Side-chain swaps in a minibinder against a bacterial DinB superfamily protein

The target, a bacterial DinB superfamily protein: MKNIFTSKDKLEILNRIKNLTPNSKKQWGKMTVNEMVCHCTDQIRVALGEIETKQTGNILSRTIAKQLVLLGLPAPKGKIKTFPEIDLALGAGTKPASFEKDIQELKRIIEELTQKKDKFLWAEHSVFGKLNRKQWGRLVYIHLNHHLTQFSV

The starting binder, 88 residues long: SLRELQRVLDEFWDVVQEMMREMERRPGIPQEMRDLVYNARRYLRALRRGLARDSEDDFPRDEIENLIRELRGGIENLKRMFREAKRQ

The predicted pose of the binder on its target:
């Protein structure tokens, strides 16, 4: 299964990011490309503990829903939502600066993320609870892949 | 193994089905607990469908073992919560 911590999957993601332009068209959703880039950066900041999130999960999210998402299996409609603290629809999250600056910051945070070792103290996921390095790497890849696909890259 | 995972899923399904039957007989079970049991059923159905679609070779053994451990912990925690909800 794909994971941002492998050299192959990291390079795949970085190459797809290179294909984004200020005029990239979304295939679904409401975000602009600049907003999507900032959103991806914020999700990584959550993993690194740089953005605090409120714990909202329960026993089912920490067990069954976590495993469905991490295995890439379908989840029940509307049960896995973005963190409110980075949700642009709620007025939260990092606002776009310029396309070039936002892209450079996304690349920078991916490099910072992938340099962390197994002993790093990962944030607890607000919905899934404790995640180890491998689980966070899987989740970050899934999230990046979703949004890059959203913009046809 | 995938066979052990199937057995744990079947066990969890049976637990949830029994809880649903008991909730039909007990009007005092709080709505939060009812929602949790119904959500468990939906998650279990989705997990079983996904695993039936994929072959055993698509899942690393470590990930299967993690899923089994998480499901067993989930069963015990859900049972405890349901028992507490009945004692209101």

The site is a largely hydrophobic helical stretch of the target, including Ile59, Leu60, Ile64, Leu68 and Leu71, followed by a loop carrying Leu73, Pro76 and Lys79. The binder covers it mainly with its second and third helices. Every structure and outcome here comes from a structure prediction model, and no binding has been measured. Each design makes one swap in the running best and is compared with it.

The first design swaps Leu36 to Gly in the binder's second helix, where the leucine rests against the target's Ile59 and Leu60. It ranks worse. The model cannot place the binder with confidence, perhaps because glycine both removes hydrophobic contact and loosens the helix.

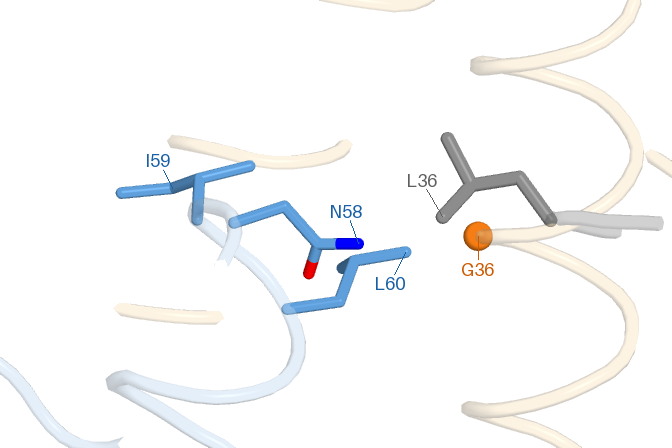
Leu36 to Gly near target Asn58, Ile59 and Leu60, with the old side chain in gray, the new one in orange and target residues in blue. Each close-up shows one of several predicted models, with close polar atoms joined by dashes; a bond that most other predictions lack is treated as absent in the text.

In the third helix, Leu71 to Trp replaces a binder side chain that touches the target's Ile64. This design underperforms in silico. No reliable pose emerges, and the indole ring may be too bulky for the space.

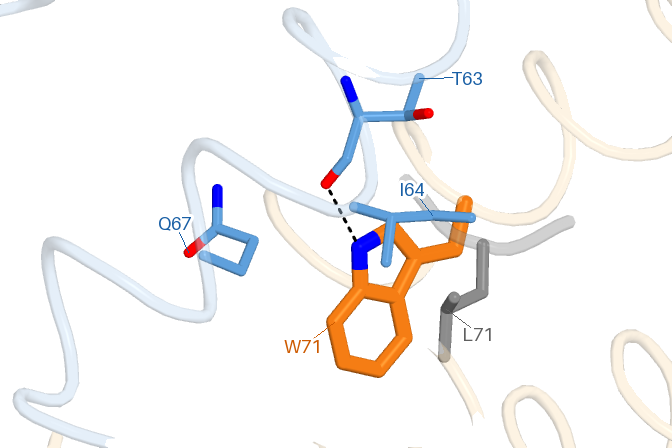
Binder Leu71 to Trp beside target Thr63, Ile64 and Gln67.

Ala40 to Trp enlarges a second-helix residue lying against the target's Leu60. The swap is predicted to impair binding. The binder's placement becomes uncertain, which suggests that a large ring does not fit where a methyl group does.

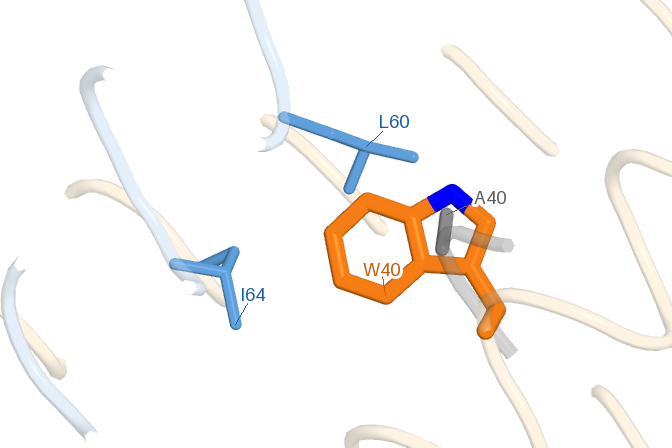
Ala40 to Trp with target Leu60 and Ile64.

Swapping the binder's Leu71 to Gly removes the side chain that meets target Ile64. By the model, this design is less likely to bind. It too lacks a dependable pose. Together with the tryptophan result, this points to a need for a medium-sized hydrophobic residue here.

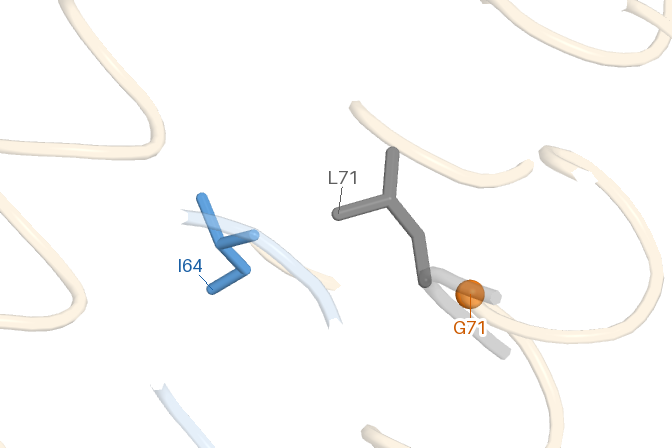
Binder Leu71 to Gly opposite target Ile64.

Glu70 to Ala changes a third-helix residue that forms a salt bridge with the target's Lys66 and leans on its Gln67. The design ranks far better and becomes the running best. Ala70 sits against target Thr63 and Gln67, and the binder's Ala46 gains contact with target Pro76. A small, helix-favoring residue probably lets the surfaces settle together, which can be worth more than a salt bridge competing with water.

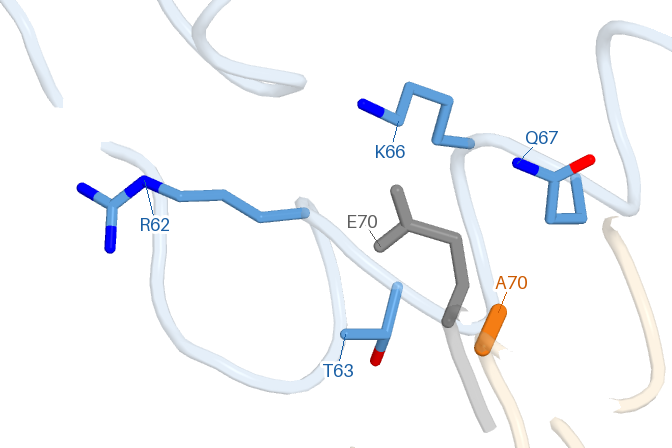
Glu70 to Ala among target Arg62, Thr63, Lys66 and Gln67.

In the loop before the binder's third helix, Pro60 to Val alters a residue that touches the target's Met1. It is predicted to bind worse. Valine finds no consistent partner, and although binder Glu63 picks up target Leu71, binder Met81 loses target Ile59. Proline's rigidity may help hold the loop in shape.

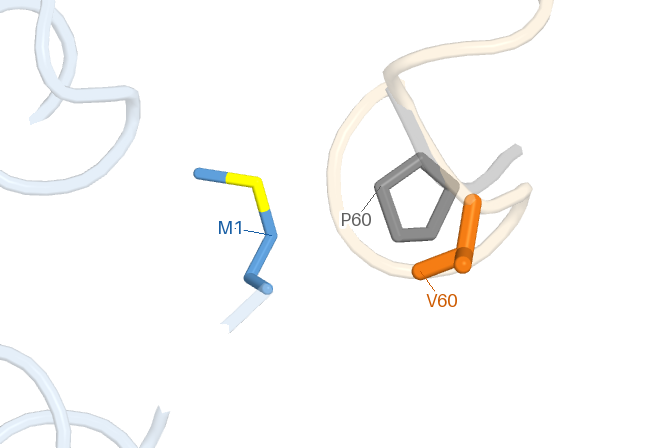
Pro60 to Val near target Met1.

Leu67 to Glu puts a charge where the binder's third helix meets the target's Gln67. The design underperforms by a wide margin in silico. The model finds no convincing arrangement, plausibly because partly burying a carboxylate costs it favorable interactions with water.

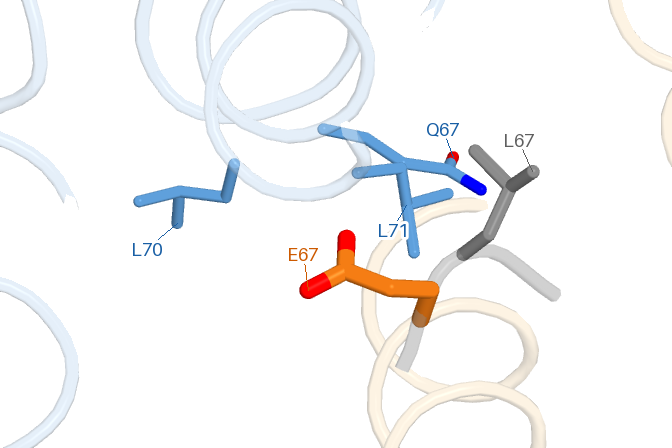
Leu67 to Glu facing target Gln67, Leu70 and Leu71.

Ala70 to Met lengthens the side chain tucked against the target's Thr63 and Gln67. It ranks far worse. The complex is no longer confidently modelled. Since methionine is uncharged, size is the likely problem.

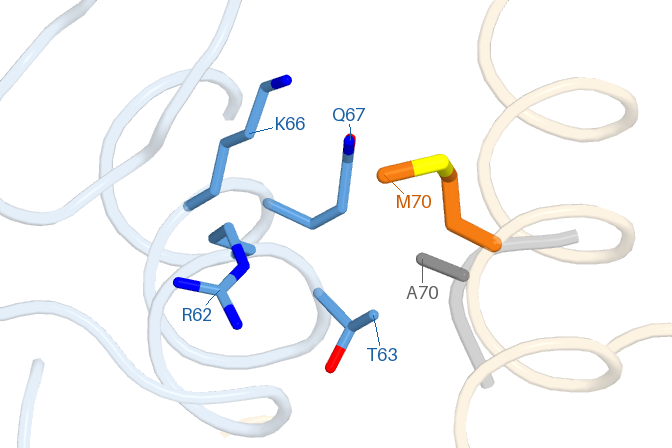
Ala70 to Met with target Arg62, Thr63, Lys66 and Gln67.

On the second helix, Asn39 to Glu replaces a residue that hydrogen-bonds to target Lys79 in the running best. The swap is predicted to improve binding and is carried forward with Ala70. Glu39 hydrogen-bonds to target Asn58 and lies against Leu60, while binder Ala70 loses touch with target Gln67. The longer side chain seems to serve twice, with a polar tip for the bond and a nonpolar stem for the leucine.

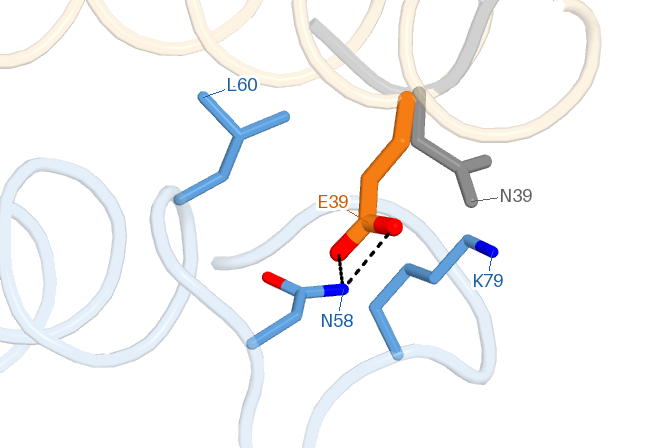
Asn39 to Glu among target Asn58, Leu60 and Lys79.

Ala70 to Glu restores the starting residue at a position that now touches only target Thr63. This design is predicted to bind far worse. Glutamate keeps that contact and remakes the salt bridge to Lys66, so an attractive-looking interaction is no guarantee of benefit. As with methionine, a long side chain appears to be a poor fit.

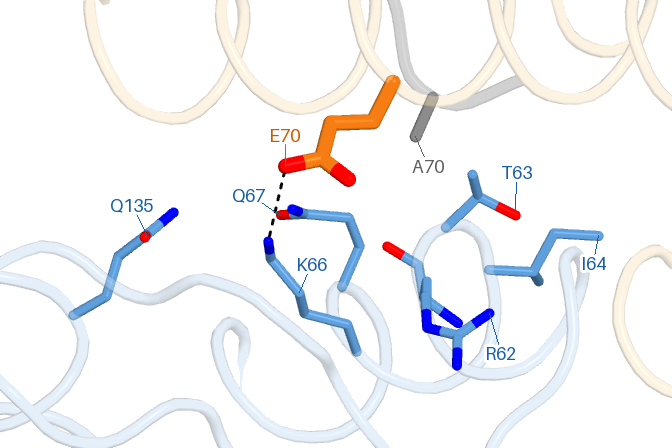
Ala70 to Glu with nearby target residues, including Thr63, Lys66 and Gln67.

Leu67 to Gly strips away a side chain that, in the running best, rests on the target's Leu71. The model makes this design far less likely to bind. Gly67 only grazes target Gln67. The second helix gains contacts with target Ile64 and Leu68, but binder Glu39 loses its bond to Asn58, and binder Glu63 its salt bridge to Lys134. Lost packing and a more flexible helix may together shift the interface.

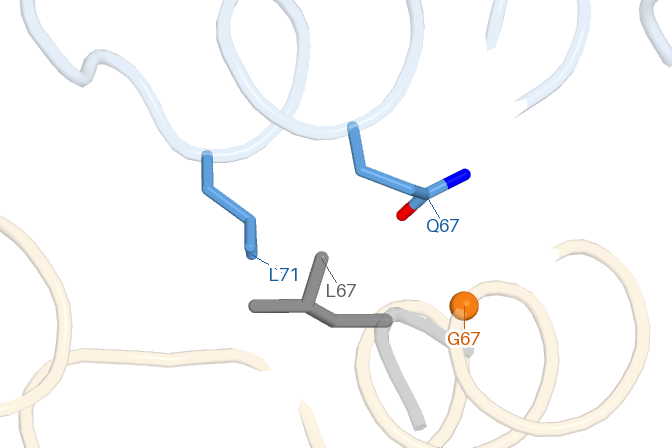
Leu67 to Gly opposite target Gln67 and Leu71.

Asp54 to His changes a binder loop residue that just brushes the target's Leu73. The ranking is about the same, and the swap is not kept. Histidine makes equally slight contact, so this position probably contributes little.

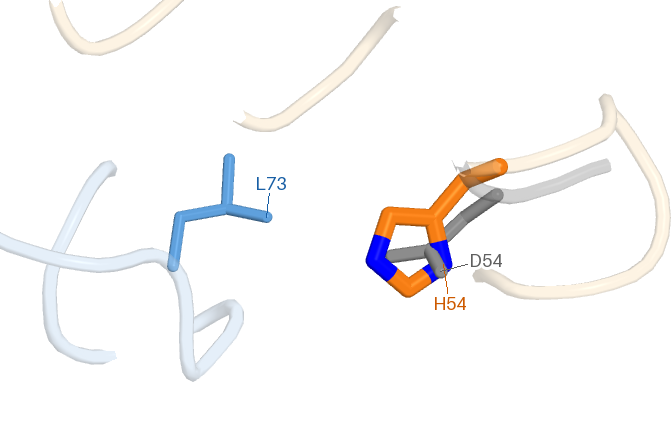
Asp54 to His near target Leu73.

Tyr43 to Leu alters a second-helix residue nestled among the target's Leu60, Ile64, Ala65 and Pro76. Predicted binding is essentially unchanged, and tyrosine stays. Leucine reaches the same residues, while binder Leu36 adds a contact with target Asn58. Hydrophobic coverage seems to matter more here than the ring or its hydroxyl.

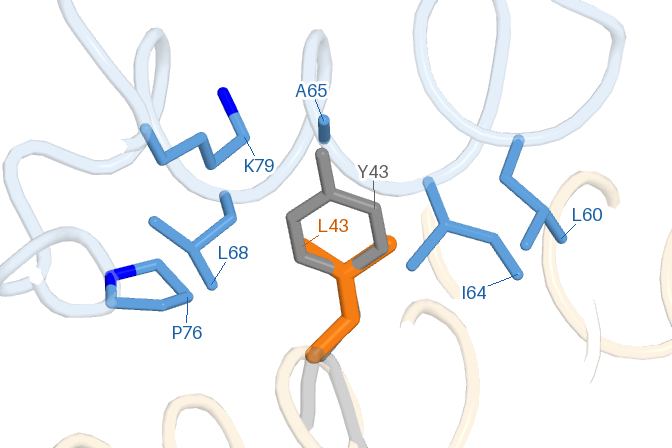
Tyr43 to Leu amid target Leu60, Ile64, Ala65, Leu68, Pro76 and Lys79.

Leu67 to Ala shortens the binder residue lying on target Leu71. It ranks far worse. Ala67 and Ala70 both touch target Gln67, and binder Leu44 meets Ile64, but binder Arg42 leaves Pro76 and binder Glu63 loses its salt bridge. Because alanine favors helices, this result suggests that the missing bulk matters, beyond any flexibility glycine introduces.

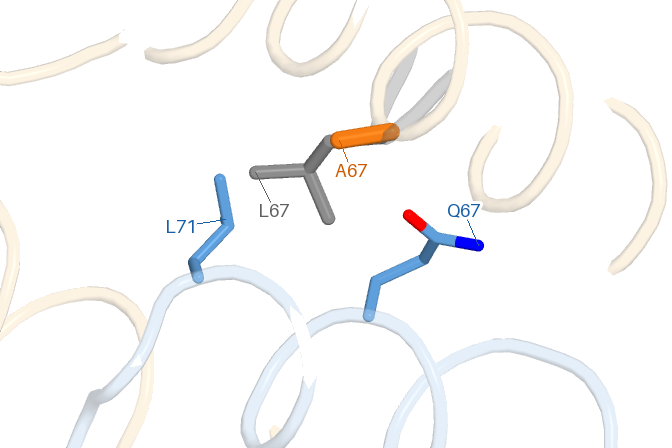
Leu67 to Ala beside target Gln67 and Leu71.

Leu67 to Tyr puts an aromatic ring at that same contact with target Leu71. The design performs about as well in silico, and leucine is retained. The pose, however, is different: Tyr67 touches target Leu60, Ser61, Ile64, Ala65, Pro76 and Lys79, and hydrogen-bonds to the Ser61 backbone. This is largely the patch that binder Tyr43 otherwise occupies, so the tie does not show that tyrosine fits the original arrangement.

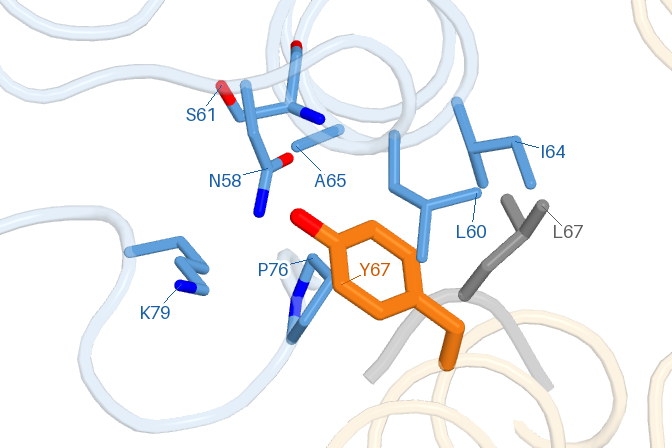
Leu67 to Tyr, with the old binder laid onto the new pose, near target residues including Leu60, Ser61, Ile64 and Pro76.

Early in the third helix, Glu63 to Ala replaces a side chain that touches the target's Met1 and forms a salt bridge with its Lys134. The design outperforms the running best in silico and takes its place. Ala63 only skims target Met1 and Leu71, and binder Ala40 loses contact with Leu60. These contacts do not explain the gain.

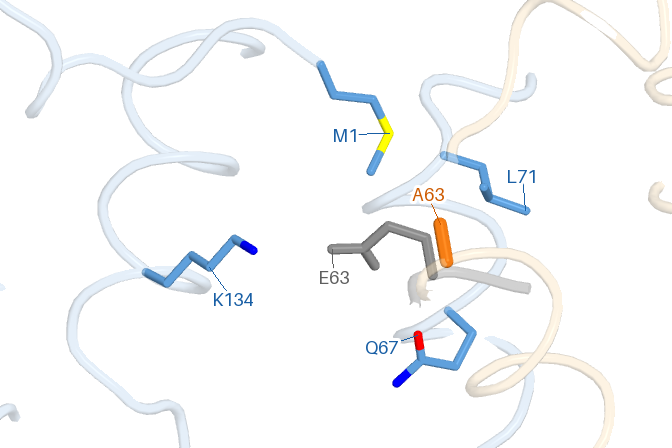
Glu63 to Ala with target Met1, Gln67, Leu71 and Lys134.

Farther along that helix, Asn77 to Glu adds a charge to a residue touching the target's Ile59. It ranks about level and is left behind. Glutamate keeps the contact, and binder Ala40 regains target Leu60. The charged tip can presumably stay in water.

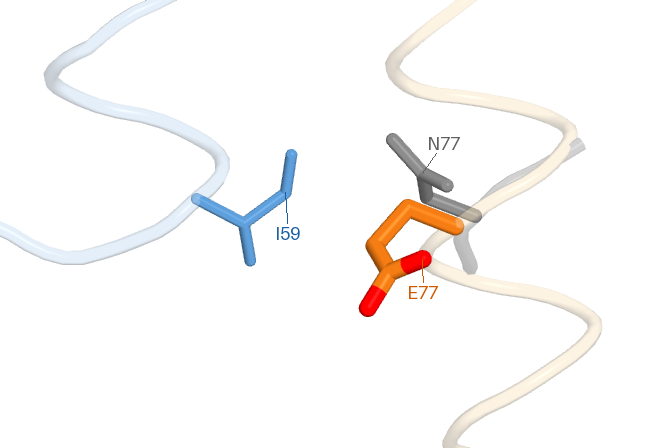
Asn77 to Glu next to target Ile59.

Tyr43 to Leu returns, now alongside Ala63, with the tyrosine still covering target Leu60, Ile64, Ala65 and Pro76. Again the prediction hardly moves, and tyrosine remains. Leucine preserves those contacts, supporting the idea that either side chain can cover this patch.

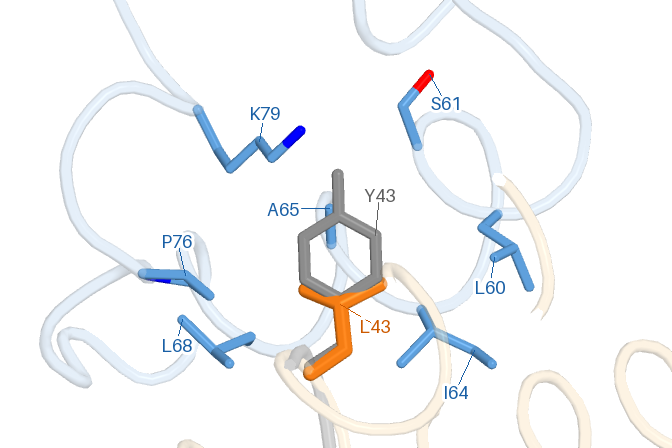
Tyr43 to Leu with surrounding target residues, including Leu60, Ile64, Ala65 and Pro76.

The best design overall combines Asn39 to Glu, Glu63 to Ala and Glu70 to Ala. It ranks far better than the start, and its interface is predicted with confidence.

Its sequence: SLRELQRVLDEFWDVVQEMMREMERRPGIPQEMRDLVYEARRYLRALRRGLARDSEDDFPRDAIENLIRALRGGIENLKRMFREAKRQ

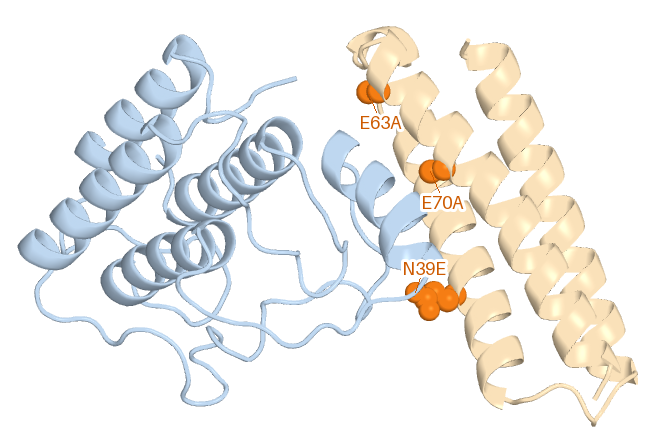
The final complex, with the target in pale blue, the binder in pale orange and side chains that differ from the start as orange spheres.

Against this target, the predictions favor a hydrophobic binder face with well-matched side-chain sizes. The binder's Leu36 covers target Leu60, its Phe12 and Leu71 meet target Ile64, and its Leu47, Leu51 and Phe59 reach target Leu68, Leu73 and Leu71, respectively. Binder position 43 takes tyrosine or leucine about equally well. Position 67 favors a large, mostly nonpolar residue, with leucine preserving the pose.

Around that core, the model prefers alanine at binder positions 70 and 63, glutamate at 39 within reach of target Asn58, and proline at 60, while the swaps tried at 54 and 77 make little difference. It disfavors glycine in place of the interface leucines, a small or acidic residue at 67, tryptophan at 40 or 71, and long side chains at 70, even one that offers a salt bridge.